The target is a cation transporter dimerization domain-containing protein from uncultured Pseudoalteromonas sp.

Target sequence: LMDKELPDEEKQSIFDIAKMHPDVHGVHGIRTRQGGKIKFIQMHLELDDDLSLIRAHNVADEVEKMIVDCFESEVDILIHLDPLSVVVKH

Starting minibinder sequence: MSRRRIRRFLRFMREFIRNYNRLLYKYELGSETAKREFRDYLEYMKEKAEEILEELNEEDDDSPESRRLRMLVKAFIRFLDYLLDKID

Structure prediction before any mutation:
């Protein structure tokens, strides 16, 4: 079976939930697929350059909990952390 | 309708974020007064969010927009529960 993207409304909800976190400045690169019973979610969180490594880790854990607990199915989430200076370089 | 309710919830979230940043800063300084103030605020915000969720559930609206808003409110409540567990 070919994996498919999650419905657009679920992808929008994932974005909104992650962006809701007070320490998340932005969210990009959301990629999703449904592989059988498991939802696979990948995203980038844009965080302040000044956050400690420990705090940045905790932010990722908090976002993961917020998303996973909203879905009844099993979720496998991969969160990349991007400092703002990396995001705004063009 | 659902667009208005989403905008109302987003205003509620903006107020939360402003107060959260101030109270978290004070909490990290470590006083018992700051800890109590932060816990009280988080509990107050959880109560308001639960009221919003109850109102949404009573409407029996199964539209995509209503389901999305309920999901957002539930996620917020879970975030607050997580924070409350961390600060005892």
């Amino acid at each position: 079976l070919m994996d498919k993207e999650l419905p657009d409304e679920e992808k929008q909800s994932i974005f909104d939930i992650a962006k809701m976190h007070p320490d998340v400045h932005g969210v990009h690169g959301i990629r999703t697929r449904q592989g059988g019973k498991i939802k696979f979610i990948q995203m980038h969180l844009e965080l302040d350059d000044d956050l400690s490594l420990i705090r940045a880790h905790n932010v990722a854990d908090e976002v993961e909990k917020m998303i996973v607990d909203c879905f009844e199915s099993e979720v496998d989430i991969l969160i990349h952390l991007d400092p703002l200076s990396v995001v705004v370089k063009h | 309708m659902s667009r208005r309710r989403i905008r109302r919830f987003l205003r509620f979230m903006r107020e939360f974020i402003r107060n959260y940043n101030r109270l978290l800063y004070k909490y990290e300084l470590g006083s018992e007064t700051a800890k109590r103030e932060f816990r009280d605020y988080l509990e107050y915000m959880k109560e308001k969010a639960e009221e919003i969720l109850e109102e949404l559930n009573e409407e029996d609206d199964d539209s995509p927009e209503s389901r999305r808003l309920r999901m957002l409110v539930k996620a917020f409540i879970r975030f607050l529960d997580y924070l409350l567990d961390k600060i005892d």

All structures are computed models, and the effects on binding are estimates that no experiment has tested.

## Trial 1: Ser2Leu + Arg78Pro

In the starting binder, Ser2 lies in a loop with no lasting target contact, while Arg78, in helix 3, rests against target Asp69. For the Ser2Leu + Arg78Pro variant, predicted binding deteriorates, and the starting design remains the parent sequence. No reliable complex emerges. Proline may disrupt helix 3, although the two edits are not tested separately.

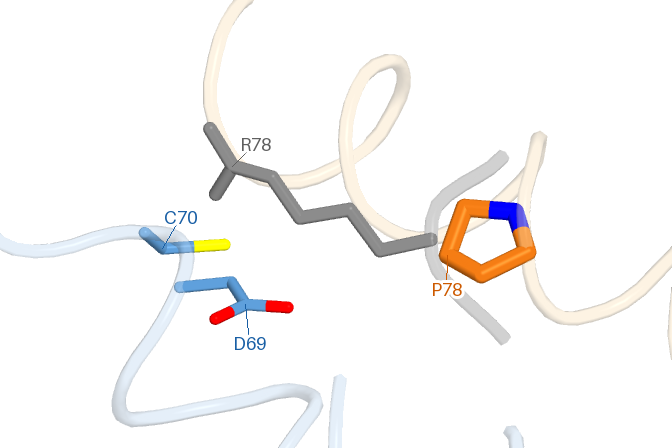
Arg78Pro near target Asp69 and Cys70, with the old side chain in gray, the new one in orange and target residues in blue. In every panel, a dashed line is a polar contact in that particular model; only those that persist from model to model count as bonds in the text.

## Trial 2: Arg68Asn

Binder Arg68, in helix 3, forms a salt bridge with target Asp16. Arg68Asn is predicted to improve binding and enters the parent sequence. The asparagine hydrogen-bonds to target Ser13 and Asp16, while binder Phe9 gains contact with target Met20 and binder Leu72 loses it. A compact amide may suit these neighboring polar groups better than a long, flexible cation.

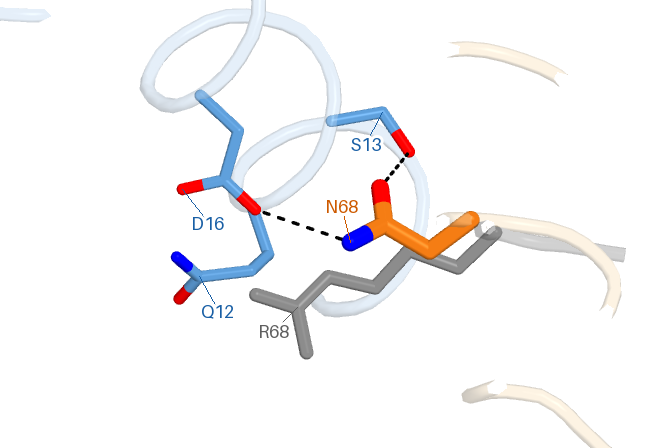
Arg68Asn with target Gln12, Ser13 and Asp16.

## Trial 3: Met71Ser

Binder Met71, also in helix 3, lies against target Ile17 and Cys70. With Met71Ser, the complex seems much more loosely bound in the prediction, and the edit is dropped. The binder's placement becomes uncertain, plausibly because serine is too short and polar to cover this hydrophobic patch.

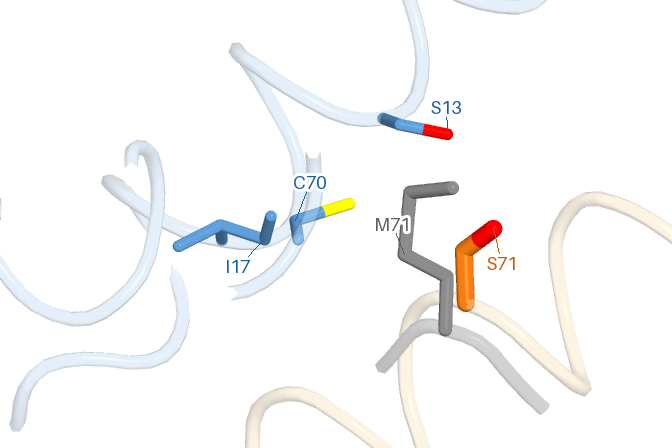
Met71Ser with target Ser13, Ile17 and Cys70.

## Trial 4: Phe79Gln

Binder Phe79, in helix 3, spans the target's loop residues His21 and Pro22 and its helical residues Glu62 and Met66. For the Phe79Gln variant, modeled binding deteriorates sharply, so phenylalanine stays. No dependable binding mode is found. A polar amide is likely a poor substitute for a ring lying against proline and methionine.

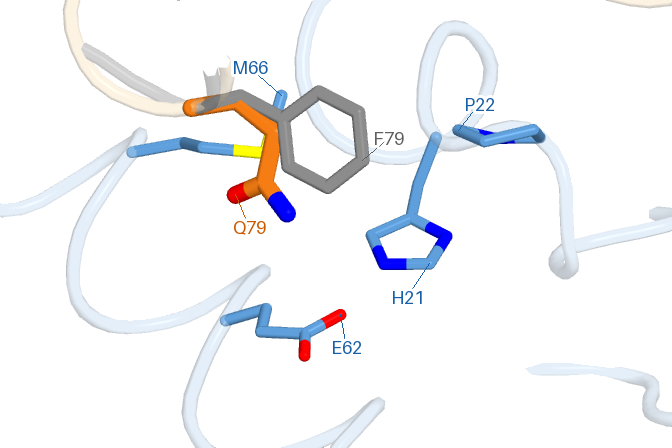
Phe79Gln, overlaid on the parent's pose, with target His21, Pro22, Glu62 and Met66.

## Trial 5: Tyr20Lys

Binder Tyr20, in helix 1, contacts target Pro22 and hydrogen-bonds to target Arg55. Tyr20Lys is expected to impair binding severely and is discarded. The complex cannot be modeled with confidence. Lysine gives up the flat surface that suits proline and may bring a positive charge near the arginine.

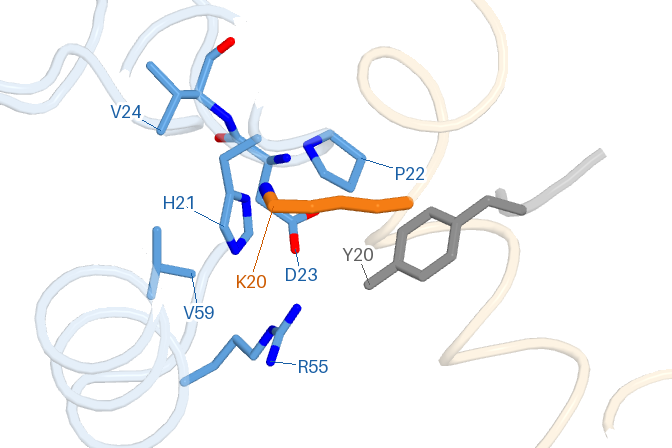
Tyr20Lys, overlaid on the parent's pose, with target His21, Pro22, Asp23, Val24, Arg55 and Val59.

## Trial 6: Tyr20Ile

The same binder tyrosine, which meets target Pro22 and Arg55, now gives way to an aliphatic residue. With Tyr20Ile, the modeled complex seems far more loosely bound, and tyrosine is retained. The orientation is again unresolved. Since isoleucine is uncharged, loss of the ring or its hydroxyl better explains the two results together than repulsion does.

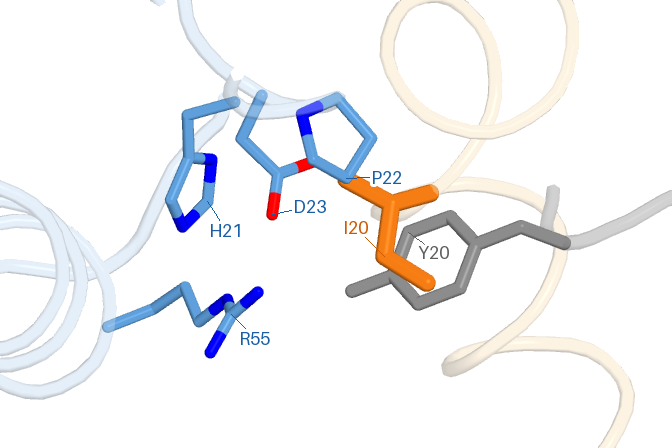
Tyr20Ile, overlaid on the parent's pose, with target His21, Pro22, Asp23 and Arg55.

## Trial 7: Leu72Phe

Binder Leu72, in helix 3, sits against target Asp16 and Ile17. For the Leu72Phe variant, computed binding deteriorates greatly, leaving the parent sequence unchanged. No trustworthy arrangement results. Both side chains are hydrophobic, which suggests that the larger, rigid ring does not fit against the target helix.

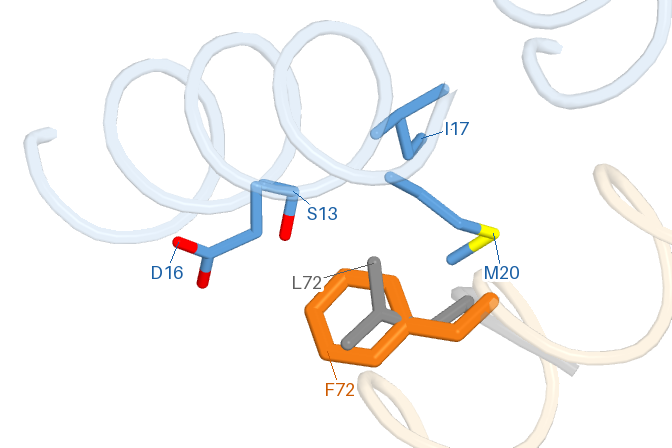
Leu72Phe with target Ser13, Asp16, Ile17 and Met20.

## Trial 8: Phe16Trp

Binder Phe16, in helix 1, only grazes target Pro22. Phe16Trp is predicted to impair binding and is not kept. Tryptophan finds no persistent partner. Binder Phe9 and Met13 leave target Met20, and binder Tyr20 loses its bond to target Arg55. In helix 3, Leu72 regains target Met20 and Tyr82 hydrogen-bonds to target Glu62. The extra bulk may displace helix 1.

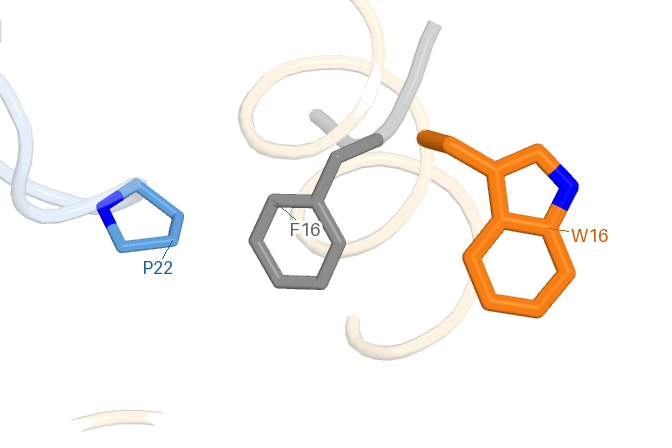
Phe16Trp with target Pro22.

## Trial 9: Phe79Ile

This edit returns to binder Phe79, which covers target His21, Pro22, Glu62 and Met66. With Phe79Ile, the complex seems much more loosely bound in the model, and the edit is set aside. The binder has no well-defined position. Hydrophobicity alone appears insufficient, perhaps because isoleucine lacks the necessary reach.

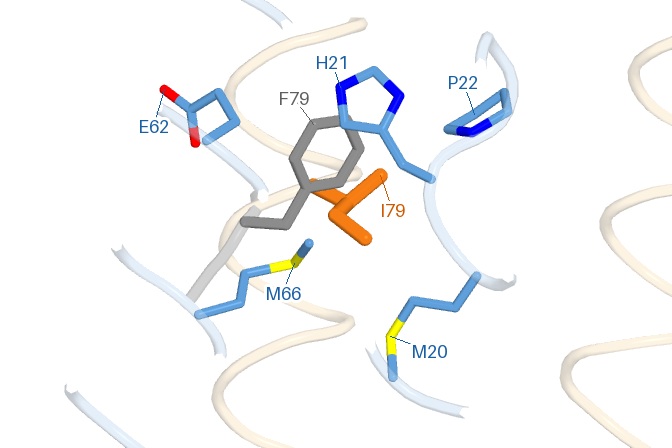
Phe79Ile with target Met20, His21, Pro22, Glu62 and Met66.

## Trial 10: Asn68Gln + Phe79Met

Binder Asn68 hydrogen-bonds to target Ser13 and Asp16, and binder Phe79 bridges the target's His21–Pro22 loop and the helix opposite. For the Asn68Gln + Phe79Met variant, predicted binding persists about unchanged, and neither edit is adopted. Glutamine merely brushes target Glu9, Gln12, Ser13 and Asp16, whereas methionine preserves contact with target His21, Pro22 and Met66.

Elsewhere, binder Leu10, Ala75 and Arg78 gain contacts, while binder Phe9, Tyr20 and Arg67 lose some. A long, flexible nonpolar chain can apparently replace the ring, though the paired edits may mask each other's effects.

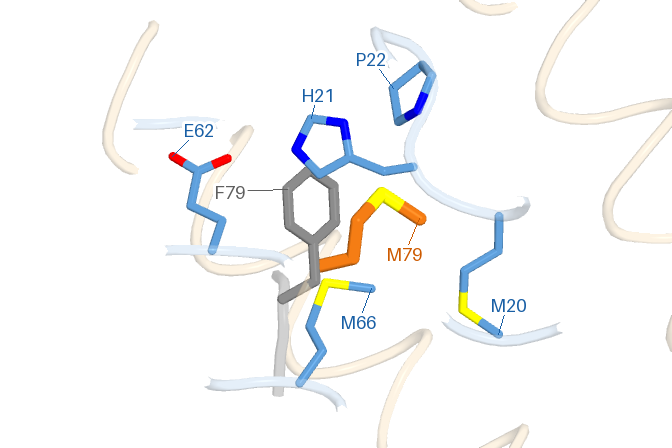
Phe79Met with target Met20, His21, Pro22, Glu62 and Met66.

## Trial 11: Ala75Leu + Lys86Ile

In binder helix 3, Ala75 touches target Ile17 and Met66, while Lys86 pairs with target Glu62 but also lies near the like-charged target Arg55. Ala75Leu + Lys86Ile is expected to impair binding severely, and both edits are dropped. No credible complex is obtained. Crowding by leucine, loss of the salt bridge, or both could be responsible.

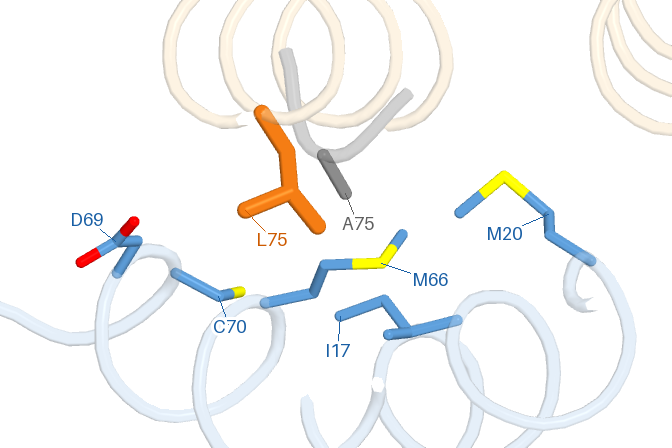
Ala75Leu with target Ile17, Met20, Met66, Asp69 and Cys70.

## Trial 12: Tyr82Met

Binder Tyr82, late in helix 3, leans on target Glu62 and Lys65. With Tyr82Met, the predicted complex seems more tightly bound, and this variant becomes the parent sequence. Methionine keeps the same partners, while binder Met71 loses target Ile17 and binder Tyr20 loses its bond to target Arg55. The contacts do not explain the gain, but they suggest that Tyr20 matters more for its ring than for that bond.

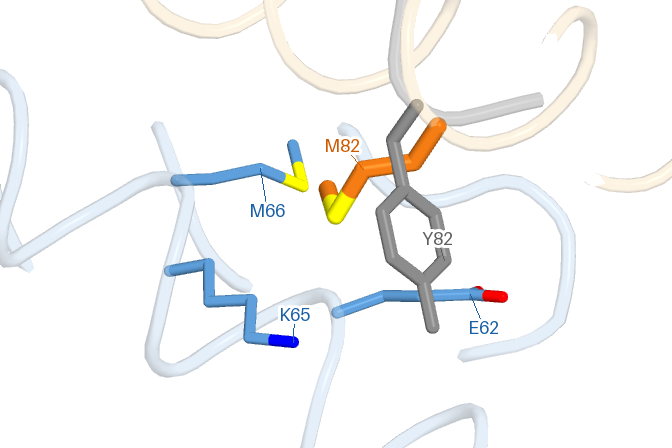
Tyr82Met with target Glu62, Lys65 and Met66.

## Trial 13: Arg78Tyr

Binder Arg78 now touches target Met66 and forms a salt bridge with target Asp69. For the Arg78Tyr variant, modeled binding deteriorates, and the parent sequence stands. Tyrosine lies across target Lys65, Met66 and Asp69 without the charge pairing, and binder Met71 loses target Phe71. The ring may be too bulky here, and it forms no replacement bond to the aspartate.

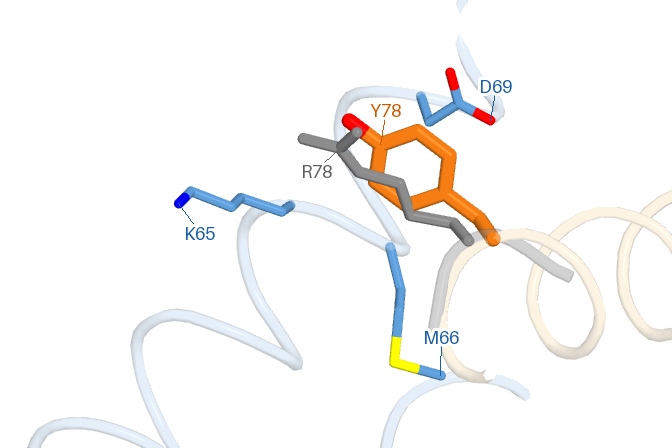
Arg78Tyr with target Lys65, Met66 and Asp69.

## Trial 14: Arg78Ser

Binder Arg78, beside target Met66 and Asp69, is next exchanged for a much smaller residue. Arg78Ser is predicted to improve binding and is carried forward. Serine sits against target Asp69 and hydrogen-bonds to it. The positive charge thus appears dispensable, and a short hydroxyl side chain may engage the carboxylate without crowding the helices.

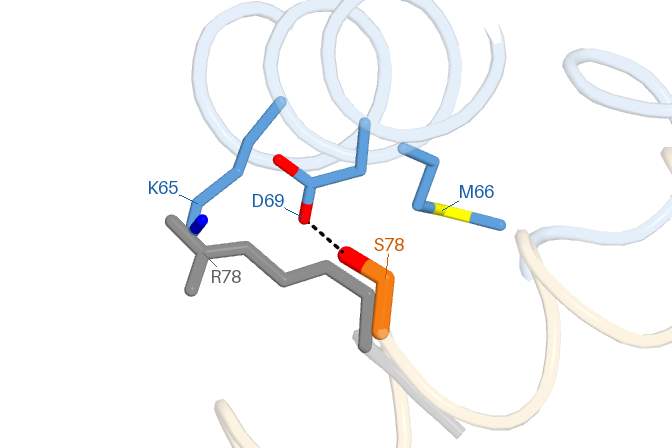
Arg78Ser with target Lys65, Met66 and Asp69.

## Trial 15: Phe79Val

In the current parent sequence, Phe79 contacts target His21, Pro22 and Met66. With Phe79Val, the computed complex seems far more loosely bound, so phenylalanine remains. No convincing docking emerges. Like isoleucine, valine is short and branches near the backbone, so it probably cannot fill the space that phenylalanine or methionine occupies.

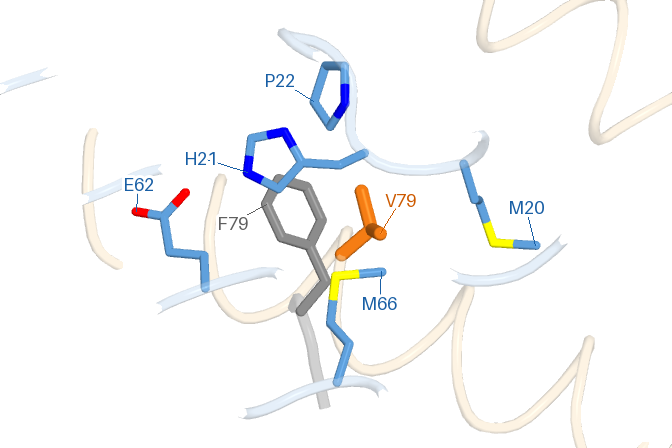
Phe79Val with target Met20, His21, Pro22, Glu62 and Met66.

## Trial 16: Ser78Trp

Binder Ser78 donates a hydrogen bond to target Asp69. For the Ser78Trp variant, predicted binding deteriorates sharply, and serine is kept. Tryptophan also bonds to Asp69 and spreads over target Lys65 and Met66. Binder Phe16 gains target Pro22, but binder Ala75 loses target Met66. Together with the tyrosine result, this suggests that a large ring disturbs the neighboring fit even when the hydrogen bond survives.

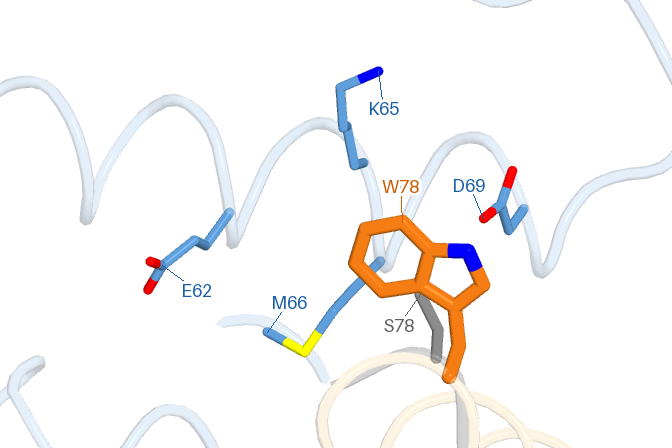
Ser78Trp with target Glu62, Lys65, Met66 and Asp69.

## Trial 17: Met82Phe

Binder Met82 rests along target Glu62 and Lys65. Met82Phe is expected to make little difference to binding and is not adopted. The ring keeps these partners and adds target Asp61, while binder Phe79 regains target Glu62. The site evidently has room for a ring, so size alone is unlikely to explain tyrosine's poorer showing.

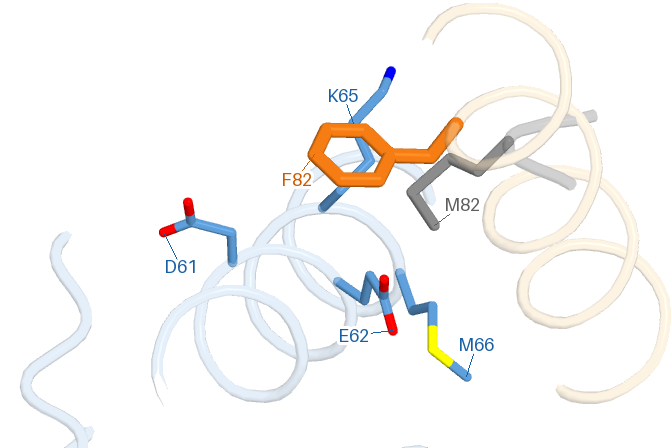
Met82Phe with target Asp61, Glu62, Lys65 and Met66.

## Trial 18: Phe9His + Leu83Lys

Binder Phe9, in helix 1, touches target Met20, whereas Leu83, in helix 3, has no stable target partner. With Phe9His + Leu83Lys, the modeled complex seems more tightly bound, and both edits join the parent sequence. Histidine makes no lasting contact, but lysine forms a salt bridge with target Glu62.

Binder Ile17 gains target Met20 as binder Met13 loses it, and binder Asn21 hydrogen-bonds to target Asp23. Binder Met71 recovers target Ile17, and binder Lys86 is no longer close to target Arg55. The new charge pair is a plausible contributor, but its effect cannot be separated from that of Phe9His.

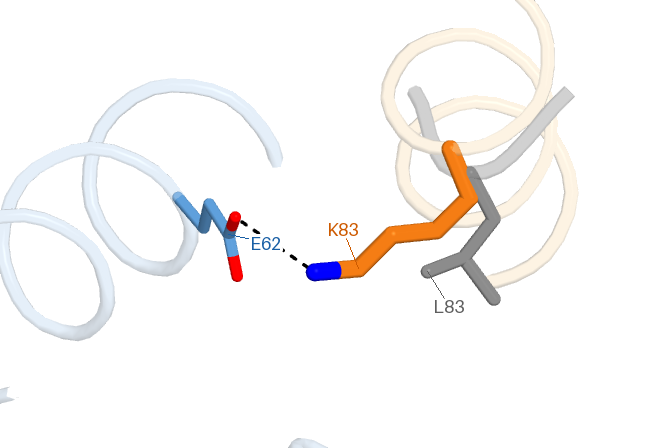
Leu83Lys with target Glu62.

## Trial 19: Met82Gln

Binder Met82 now contacts target Glu62, Lys65 and Met66. For the Met82Gln variant, computed binding persists largely unchanged, and methionine stays. Glutamine lies along target Glu62 and Lys65 and hydrogen-bonds to the Glu62 backbone, but it misses target Met66, and binder Met71 loses target Ile17. The polar gain may offset the lost packing.

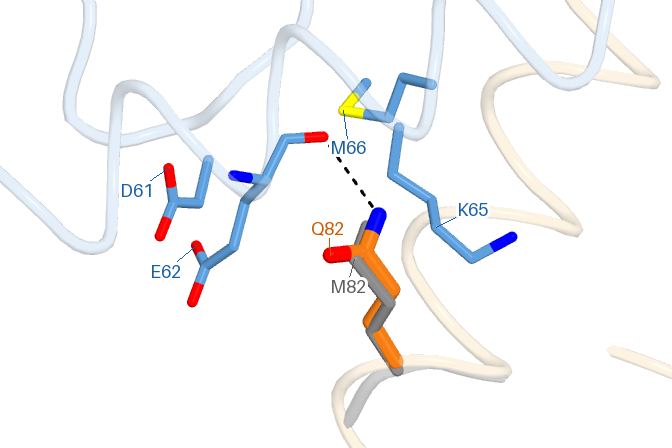
Met82Gln with target Asp61, Glu62, Lys65 and Met66.

## What the predictions favor

The best design combines Phe9His + Arg68Asn + Arg78Ser + Tyr82Met + Leu83Lys. Its interface is modeled with confidence, and it is predicted to bind far better than the starting design.

Final sequence: MSRRRIRRHLRFMREFIRNYNRLLYKYELGSETAKREFRDYLEYMKEKAEEILEELNEEDDDSPESRNLRMLVKAFISFLDMKLDKID

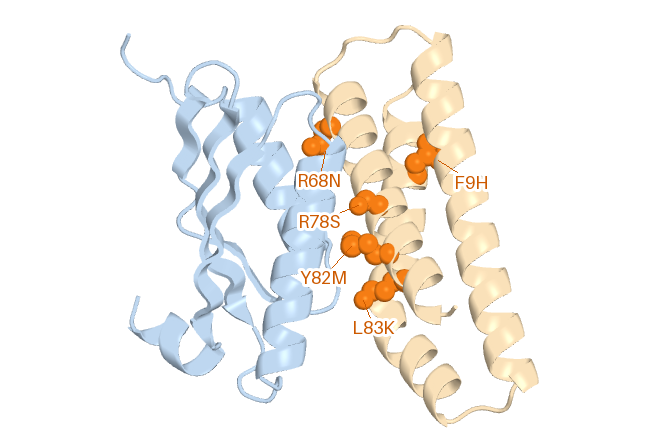
The final complex, with the target in pale blue, the binder in pale orange and side chains that differ from the start as orange spheres.

The predictions favor a closely fitted nonpolar core, carried mainly by binder helix 3, over target Ile17, Met20, Pro22, Met66 and Cys70. On the binder, this means methionine at 71, leucine at 72 and a far-reaching hydrophobic residue at 79, namely phenylalanine or possibly methionine. Alanine at 75 is best retained, although it was changed only in a pair. From helix 1, Tyr20 supplies a ring against target Pro22.

Around this core, the models prefer compact hydrogen-bonding residues, with binder Asn68 facing target Ser13 and Asp16, and binder Ser78 facing target Asp69. The best design also pairs binder Arg67 with target Glu9, and binder Lys83 and Lys86 with target Glu62. Binder position 82 is more permissive, accepting methionine, phenylalanine or glutamine about equally.

The binder changes that the predictions disfavor are added aromatic bulk at 16, 72 or 78, serine at 71, polar or β-branched residues at 79, loss of the ring at 20 and, tentatively, proline within helix 3.